The target is NAD kinase (nadK) from Syntrophomonas wolfei subsp. wolfei: MKIILVNNRFKENTEKKAQEIAGQLSALNVEVIIDNGLDEPYAGTVDFIMVLGGDGTMLRAARRYGQRAIPVLGVNMGTVGFLSNIEINELAEYLPLILREEYSLEARMMLEVAVFQQQSLLTRVFCLNELLLRSNSPRMLSFALEISGQKLEPYRGDGLIVSTTTGSTAYSLSAGGPIADPQLDAFIVTPVASHIINKRPLVVSPEREISLHLLEEREAIIGIDGQIKMDFGAENRVLIKRAPHPLLMVNLKAKPFFTSIDRSLQRQ

The starting antibody Fv, numbered sequentially along each chain: VH: QVQLVQSGAEVKKPGASVKVSCKGSGYTFTGYYMYWVRQAPGQGLEWIGVINPDSGDTTYNQKFKDRATMTVDKSISTAYMELSRLRSDDTAVYYCARGHEYETYLDYFDLWGQGTLVTVSS VL: DIVMTQSPDSLAVSLGERATINCKSSQSVLYDYDNKNYLTWYQQKPGQPPKLLIYWASYRESGVPDRFSGSGSGTDFTLTISSLQAEDVAVYHCQQYYSTPLTFGQGTKLEIK

This is the structural model for those sequences.
Amino acid sequence: MKIILVNNRFKENTEKKAQEIAGQLSALNVEVIIDNGLDEPYAGTVDFIMVLGGDGTMLRAARRYGQRAIPVLGVNMGTVGFLSNIEINELAEYLPLILREEYSLEARMMLEVAVFQQQSLLTRVFCLNELLLRSNSPRMLSFALEISGQKLEPYRGDGLIVSTTTGSTAYSLSAGGPIADPQLDAFIVTPVASHIINKRPLVVSPEREISLHLLEEREAIIGIDGQIKMDFGAENRVLIKRAPHPLLMVNLKAKPFFTSIDRSLQRQ
Amino acid sequence: QVQLVQSGAEVKKPGASVKVSCKGSGYTFTGYYMYWVRQAPGQGLEWIGVINPDSGDTTYNQKFKDRATMTVDKSISTAYMELSRLRSDDTAVYYCARGHEYETYLDYFDLWGQGTLVTVSS
Amino acid sequence: DIVMTQSPDSLAVSLGERATINCKSSQSVLYDYDNKNYLTWYQQKPGQPPKLLIYWASYRESGVPDRFSGSGSGTDFTLTISSLQAEDVAVYHCQQYYSTPLTFGQGTKLEIK
């Protein structure tokens, strides 16, 4: 059995704990690959991914490995979020179940984001929470949103968020979007400080294609999962689709989403 | 050992072209953005552009867009930068550099080549 | 384009004393979405390429001595060498990576007094 341990090198206590866990797994004849964020993603075949840290570390793991249909377990290291399943002090208790593959999986929709310059693909990324299009100056953006080729009336404001249902409790919520059940597949399209009175958040079928481009020359940026930043200008276009594969999140311990919403949001 | 090794110094006349090479070793070459930066004598650093070595896609500093061409031969883990219509003020040390992040080109550089001096004189 | 301005252009400091180099950007390089300053410091010794010291304004690269520290936010940034050593003689550059074109300060030459 081969496992990837994902940690964040910049979180002081996770690197030491990752080495400890790697030692425990090696003693059980489990091959361990450590991904601390410094190198490119491991390309070889693995059976399981264990994420040591908070939601931010999980977001990076999802971008790196989410399209490979590998079970991913979130292990909380102290900061409670939406994406961890067990606590670090419970790992030893659950480890036998992990090794016997005695757990359930919850599928979480991901976005496929393609950024173009004119007709050329610049980059393609997958993300778990959201794409943000935003002004890179005090000036408002004027931009076009197309949904499956259907042009909406132009947007004017600070920007737009296109999120998954998992991302509905992240930046989309702060911008006025709805909380969505993460078991649903949908896009949530949330304007950021819109100056157009009737631009409401939209919930859109995951089968749609979403396209964004600027209508004026302005300095803008694309943000991905609150962690990746890219320039975006009048020569650029972004296309957003449902990713081919969902993130397969491991459930070892029941975590009732609806009964814990208020508590989870207070801790954000 | 992780390193970037560049081609040797060049002397060119105005109007000519120069092609500088940069070979990456000790890491997965196609997994990181490659940048080109120059430094004129006694001057600061100036970004020329960036290439994705996997796709070949490029973004140039507008100042160089019509004269610079960045390419990659990924079979030999080598990046190239060609600067055409050389002028005396193109005299500089030309560096290749690797970004730390593979998902974006808005980045800082954690690995630099040794530099290639290009002298343009009549 | 974001213009990066360093001060002073050159600096002479006695061994063991504190050296301070400033970098100012023409617009904020703080991205409020991730709350990070997209600012990096490099050291460049004579005849050598630049070497990474500090990223995200304040994070020290692995292997860089503790006497190097970065501080500041938004538009104003500082590199501090708490106790100057002989091997710290170099030109120091700041760089922003908030937007393209990626731009550098003009450099600050640090010498032993």

All structures and outcomes here are computed rather than measured, so real binding may differ.

Problem: What happens with VH D to G at position 57 and T to I at position 58?

Solution: Predicted binding is far stronger, and this mutant becomes the incumbent. The starting antibody has no reliable placement, whereas VH G57 and I58 now sit lightly against the target around L122. Losing a charge or gaining backbone freedom may help CDR-H2 settle, but such faint contacts hardly explain the gain.

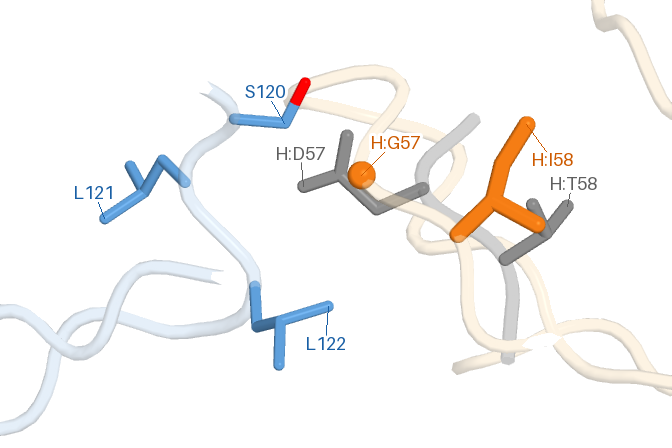
VH D to G at position 57 and T to I at position 58, with old side chains gray, new ones orange and target S120, L121 and L122 blue. These views use one predicted model apiece and draw its polar contacts as dashes; the text goes by what most predictions agree on, which may be fewer bonds.

Problem: How does VH V to R at position 50 fare with I to T at position 58?

Solution: The modelled interaction gets much weaker. Unlike the valine, VH R50 grazes target D231, but VH E103 loses its salt bridge to target R63 and its contacts with T123 and I228. The long, charged arginine may displace CDR-H3.

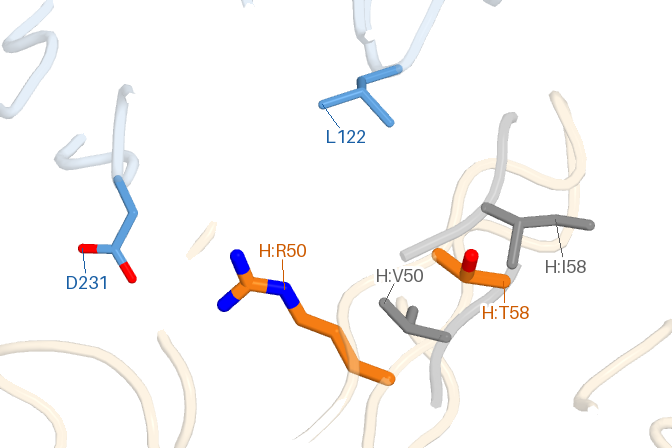
VH V to R at position 50 and I to T at position 58, with target L122 and D231.

Problem: What if VH I to T at position 58 accompanies E to P at position 101?

Solution: Predicted binding is slightly stronger, and both changes are kept. VH E101 only brushes target I228, while proline rests against target E40 and P41. An uncharged ring plausibly suits this acidic loop better than glutamate. VH position 58 stays peripheral.

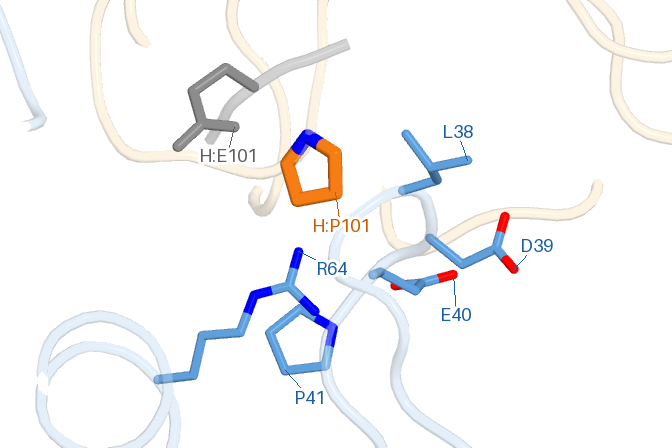
VH E to P at position 101 near target D39, E40 and P41, with the old binder overlaid on the new pose.

Problem: What comes of VH T to Y at position 58 with P to E at position 101?

Solution: The pair is predicted to be harmless, and the incumbent stays. Tyrosine skims the same target residues as threonine. The proline's contacts vanish, but VH Y102 now meets target P41, perhaps compensating.

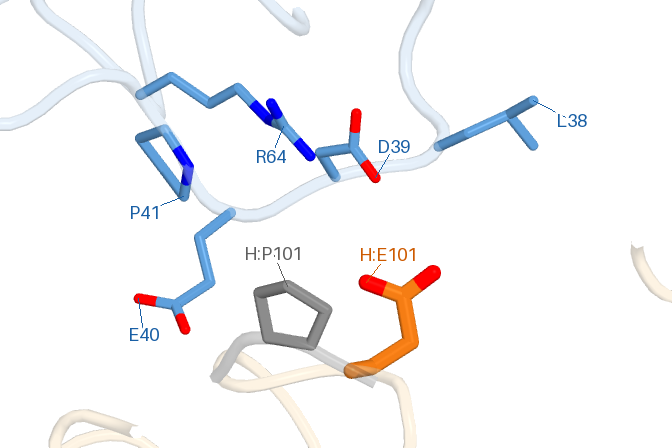
VH P to E at position 101, with target D39, E40 and P41.

Problem: How about VH H to L at position 100 with P to E at position 101?

Solution: The modelled interaction gets slightly weaker. Leucine, like histidine, hardly reaches target L38, so its hydrophobic surface seems to add little. Glutamate meanwhile gives up the packing against target E40 and P41.

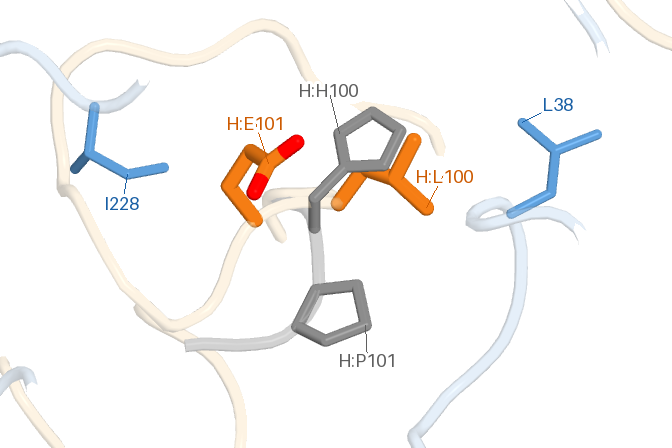
VH H to L at position 100 and P to E at position 101 near target L38 and I228, with the old binder overlaid on the new pose.

Problem: What does VL Y to F at position 59 do?

Solution: Predicted binding is essentially unchanged, and tyrosine stays. Either ring lies against target F10, suggesting that the hydroxyl is dispensable.

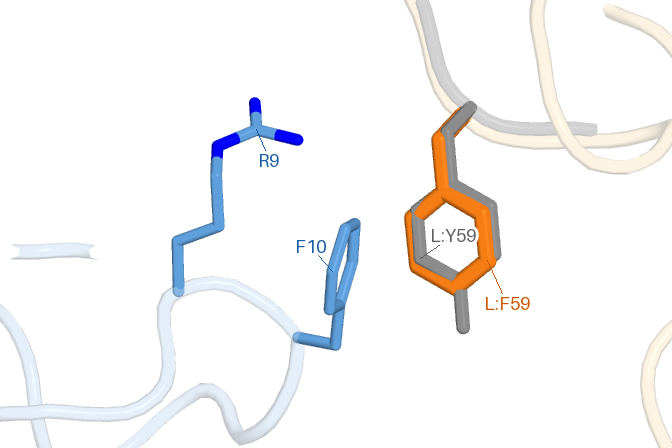
VL Y to F at position 59, with target R9 and F10.

Problem: What follows from VH P to E at position 101 with VL L to R at position 102?

Solution: This mutant is predicted to be very harmful. VL R102 forms a salt bridge with target D231 where leucine has no lasting contact. However, the proline's packing goes, VH E103 loses target R63 and I228, and VH T104 loses its hydrogen bond to the target K229 backbone. The new ion pair apparently costs CDR-H3 its seating.

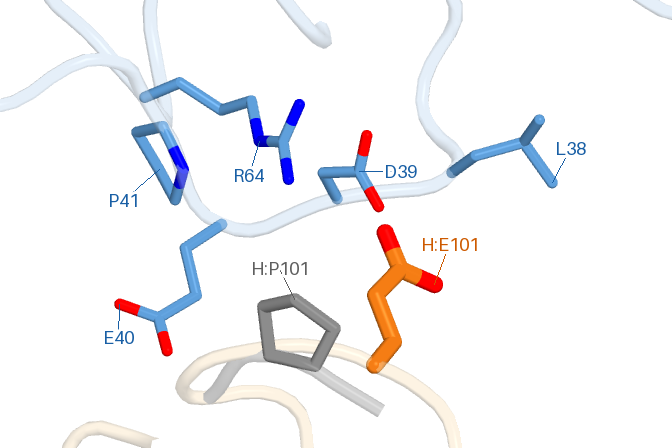
VH P to E at position 101, with target D39, E40 and P41.

Problem: How does VH Y to W at position 33 combine with VL D to E at position 32?

Solution: The modelled interaction holds about level, so neither is adopted. Tryptophan trades tyrosine's hydrogen bonds to target L122 and T123 for packing, and VL E32 preserves a salt bridge to target R134. Elsewhere, hydrogen bonds appear while packing against target I221 and D231 is lost.

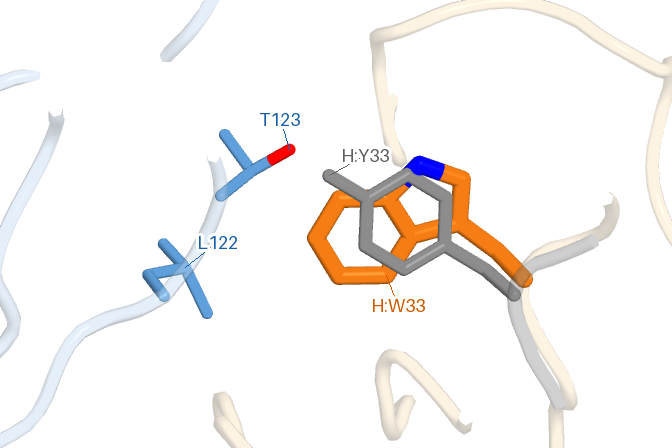
VH Y to W at position 33, with target L122 and T123.

Problem: And VH Y to W at position 33 alone?

Solution: It is predicted to be slightly helpful and joins the incumbent. The broader ring covers target L122 and T123, while VH S55 gains a hydrogen bond to the L122 backbone, possibly replacing tyrosine's. The previous mutant's VL change may have masked this small benefit.

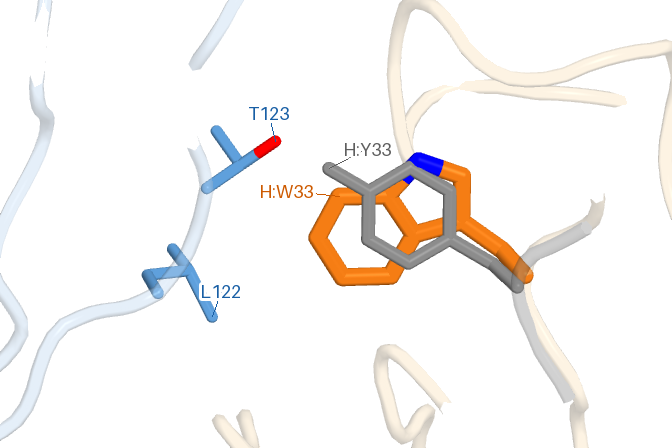
VH Y to W at position 33, beside target L122 and T123.

Problem: What about VH W to Y at position 33 and P to E at position 101, plus VL D to S at position 32?

Solution: Predicted binding is weaker. Tyrosine recovers its hydrogen bonds, but tryptophan's packing goes, as does proline's, which in this incumbent involves target D39 and E40. Neither residue at VL position 32 steadily touches the target here.

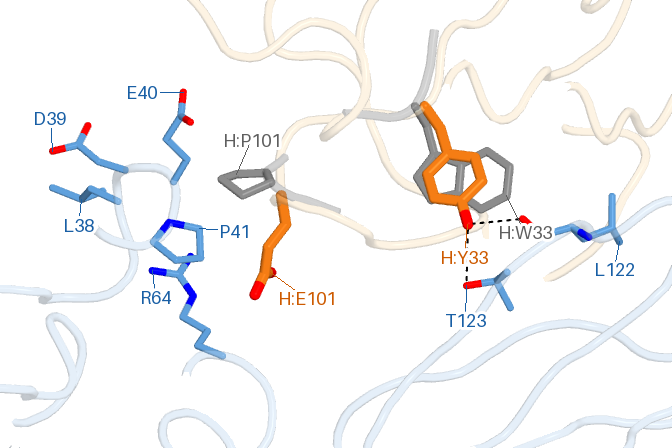
VH W to Y at position 33 and P to E at position 101, with target D39, E40, L122 and T123.

Problem: Where do VH W to Y at position 33, H to W at position 100 and P to E at position 101 lead?

Solution: The modelled interaction gets weaker. Unlike histidine, VH W100 lies against target G37 and L38 and hydrogen bonds to the L38 backbone. That seems insufficient to repay the packing lost at VH positions 33 and 101.

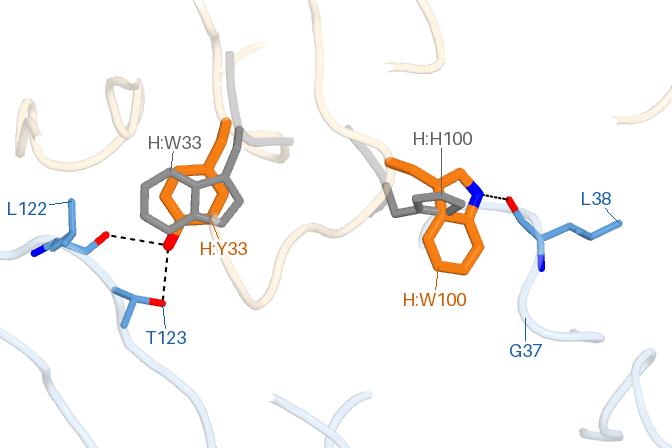
VH W to Y at position 33 and H to W at position 100, with target G37, L38, L122 and T123.

Problem: What if VL E to Q at position 61 joins VH W to Y at position 33 and P to E at position 101?

Solution: The combination is predicted to be harmful. VL position 61 makes no stable contact, charged or neutral, so the likelier cause is the missing tryptophan and proline packing. VH T28 also loses a hydrogen bond to target E40.

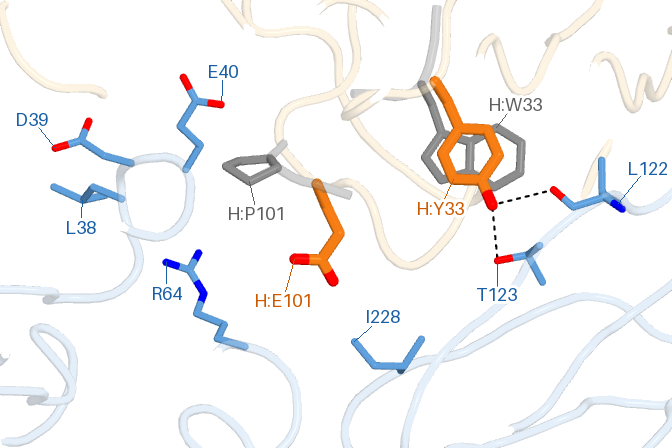
VH W to Y at position 33 and P to E at position 101, with target E40, L122, T123 and I228.

Problem: How do VH W to Y at position 33, P to E at position 101 and T to S at position 104 fare?

Solution: Again, predicted binding is weaker. Serine keeps the hydrogen bond to the target K229 backbone but, lacking threonine's methyl group, no longer presses on I228. Its effect cannot be separated from the two reversions.

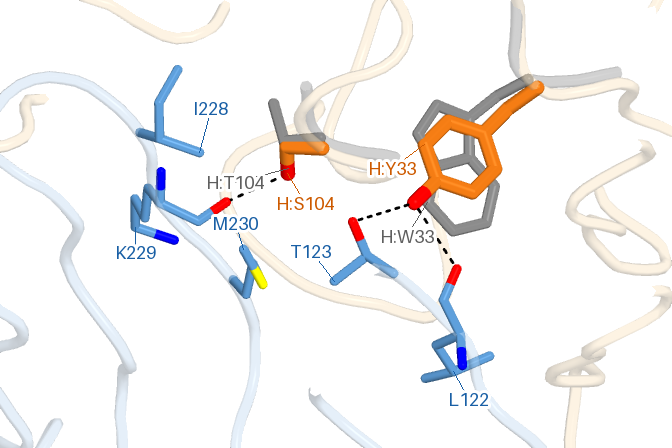
VH T to S at position 104 and W to Y at position 33, with target L122, T123, I228 and K229.

Problem: What results from VH W to Y at position 33, H to P at position 100 and P to E at position 101?

Solution: Predicted binding is far weaker, and the antibody can no longer be placed reliably. Other mutants with these reversions keep a pose, so proline at VH position 100 may distort CDR-H3, though there are no contacts to confirm it.

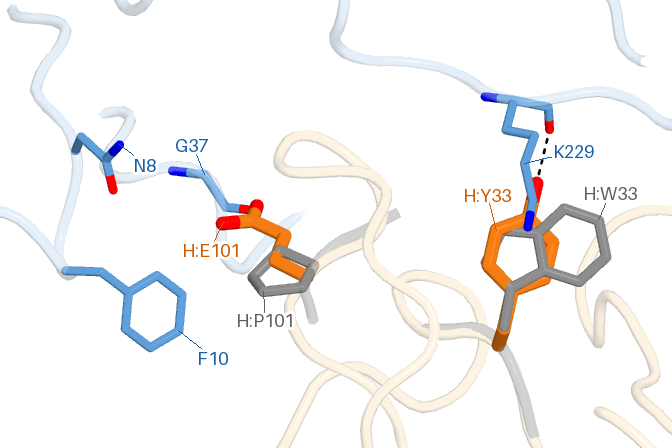
VH P to E at position 101 and W to Y at position 33, with target F10, G37 and K229 and the old binder overlaid on the new pose.

The best design carries VH W33, G57 and P101, with far stronger predicted binding than the start: VH: QVQLVQSGAEVKKPGASVKVSCKGSGYTFTGYWMYWVRQAPGQGLEWIGVINPDSGGTTYNQKFKDRATMTVDKSISTAYMELSRLRSDDTAVYYCARGHPYETYLDYFDLWGQGTLVTVSS VL: DIVMTQSPDSLAVSLGERATINCKSSQSVLYDYDNKNYLTWYQQKPGQPPKLLIYWASYRESGVPDRFSGSGSGTDFTLTISSLQAEDVAVYHCQQYYSTPLTFGQGTKLEIK

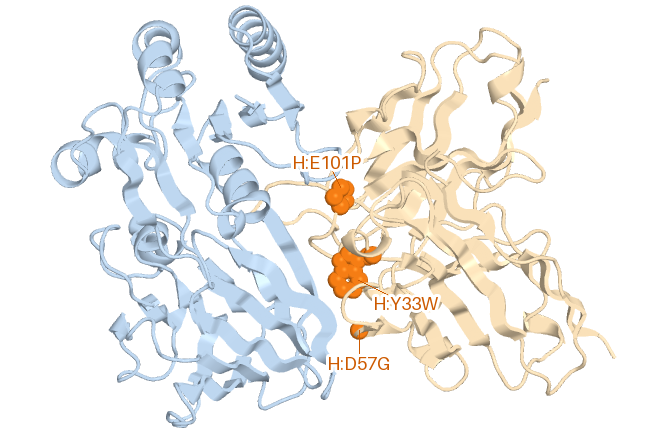
The final complex, with the target pale blue, the binder pale orange and side chains that differ from the start as orange spheres.

The predictions favor an interface centered on CDR-H3. In VH, that means proline at 101 against target D39 and E40, an acidic E103 paired with target R63, T104 against target I228 and K229, and bulky Y105 and L106 over target M230. Around target L122, they favor a broad aromatic at VH 33 and small hydrogen bonding residues at VH 52 and 55. VH G57 probably helps too, although it is never tested alone.

VH T28 and Y32 add hydrogen bonds to target E40. VL supplies aromatic rings, with Y55 and Y59 on target F10 and Y31, Y38 and Y98 on target K229, while VL T100 hydrogen bonds to target D231.

The predictions disfavor mutants that bring arginine toward target D231, put proline at VH 100, or drop VH W33 and P101 together. A new contact appears to be worth little if it unseats CDR-H3.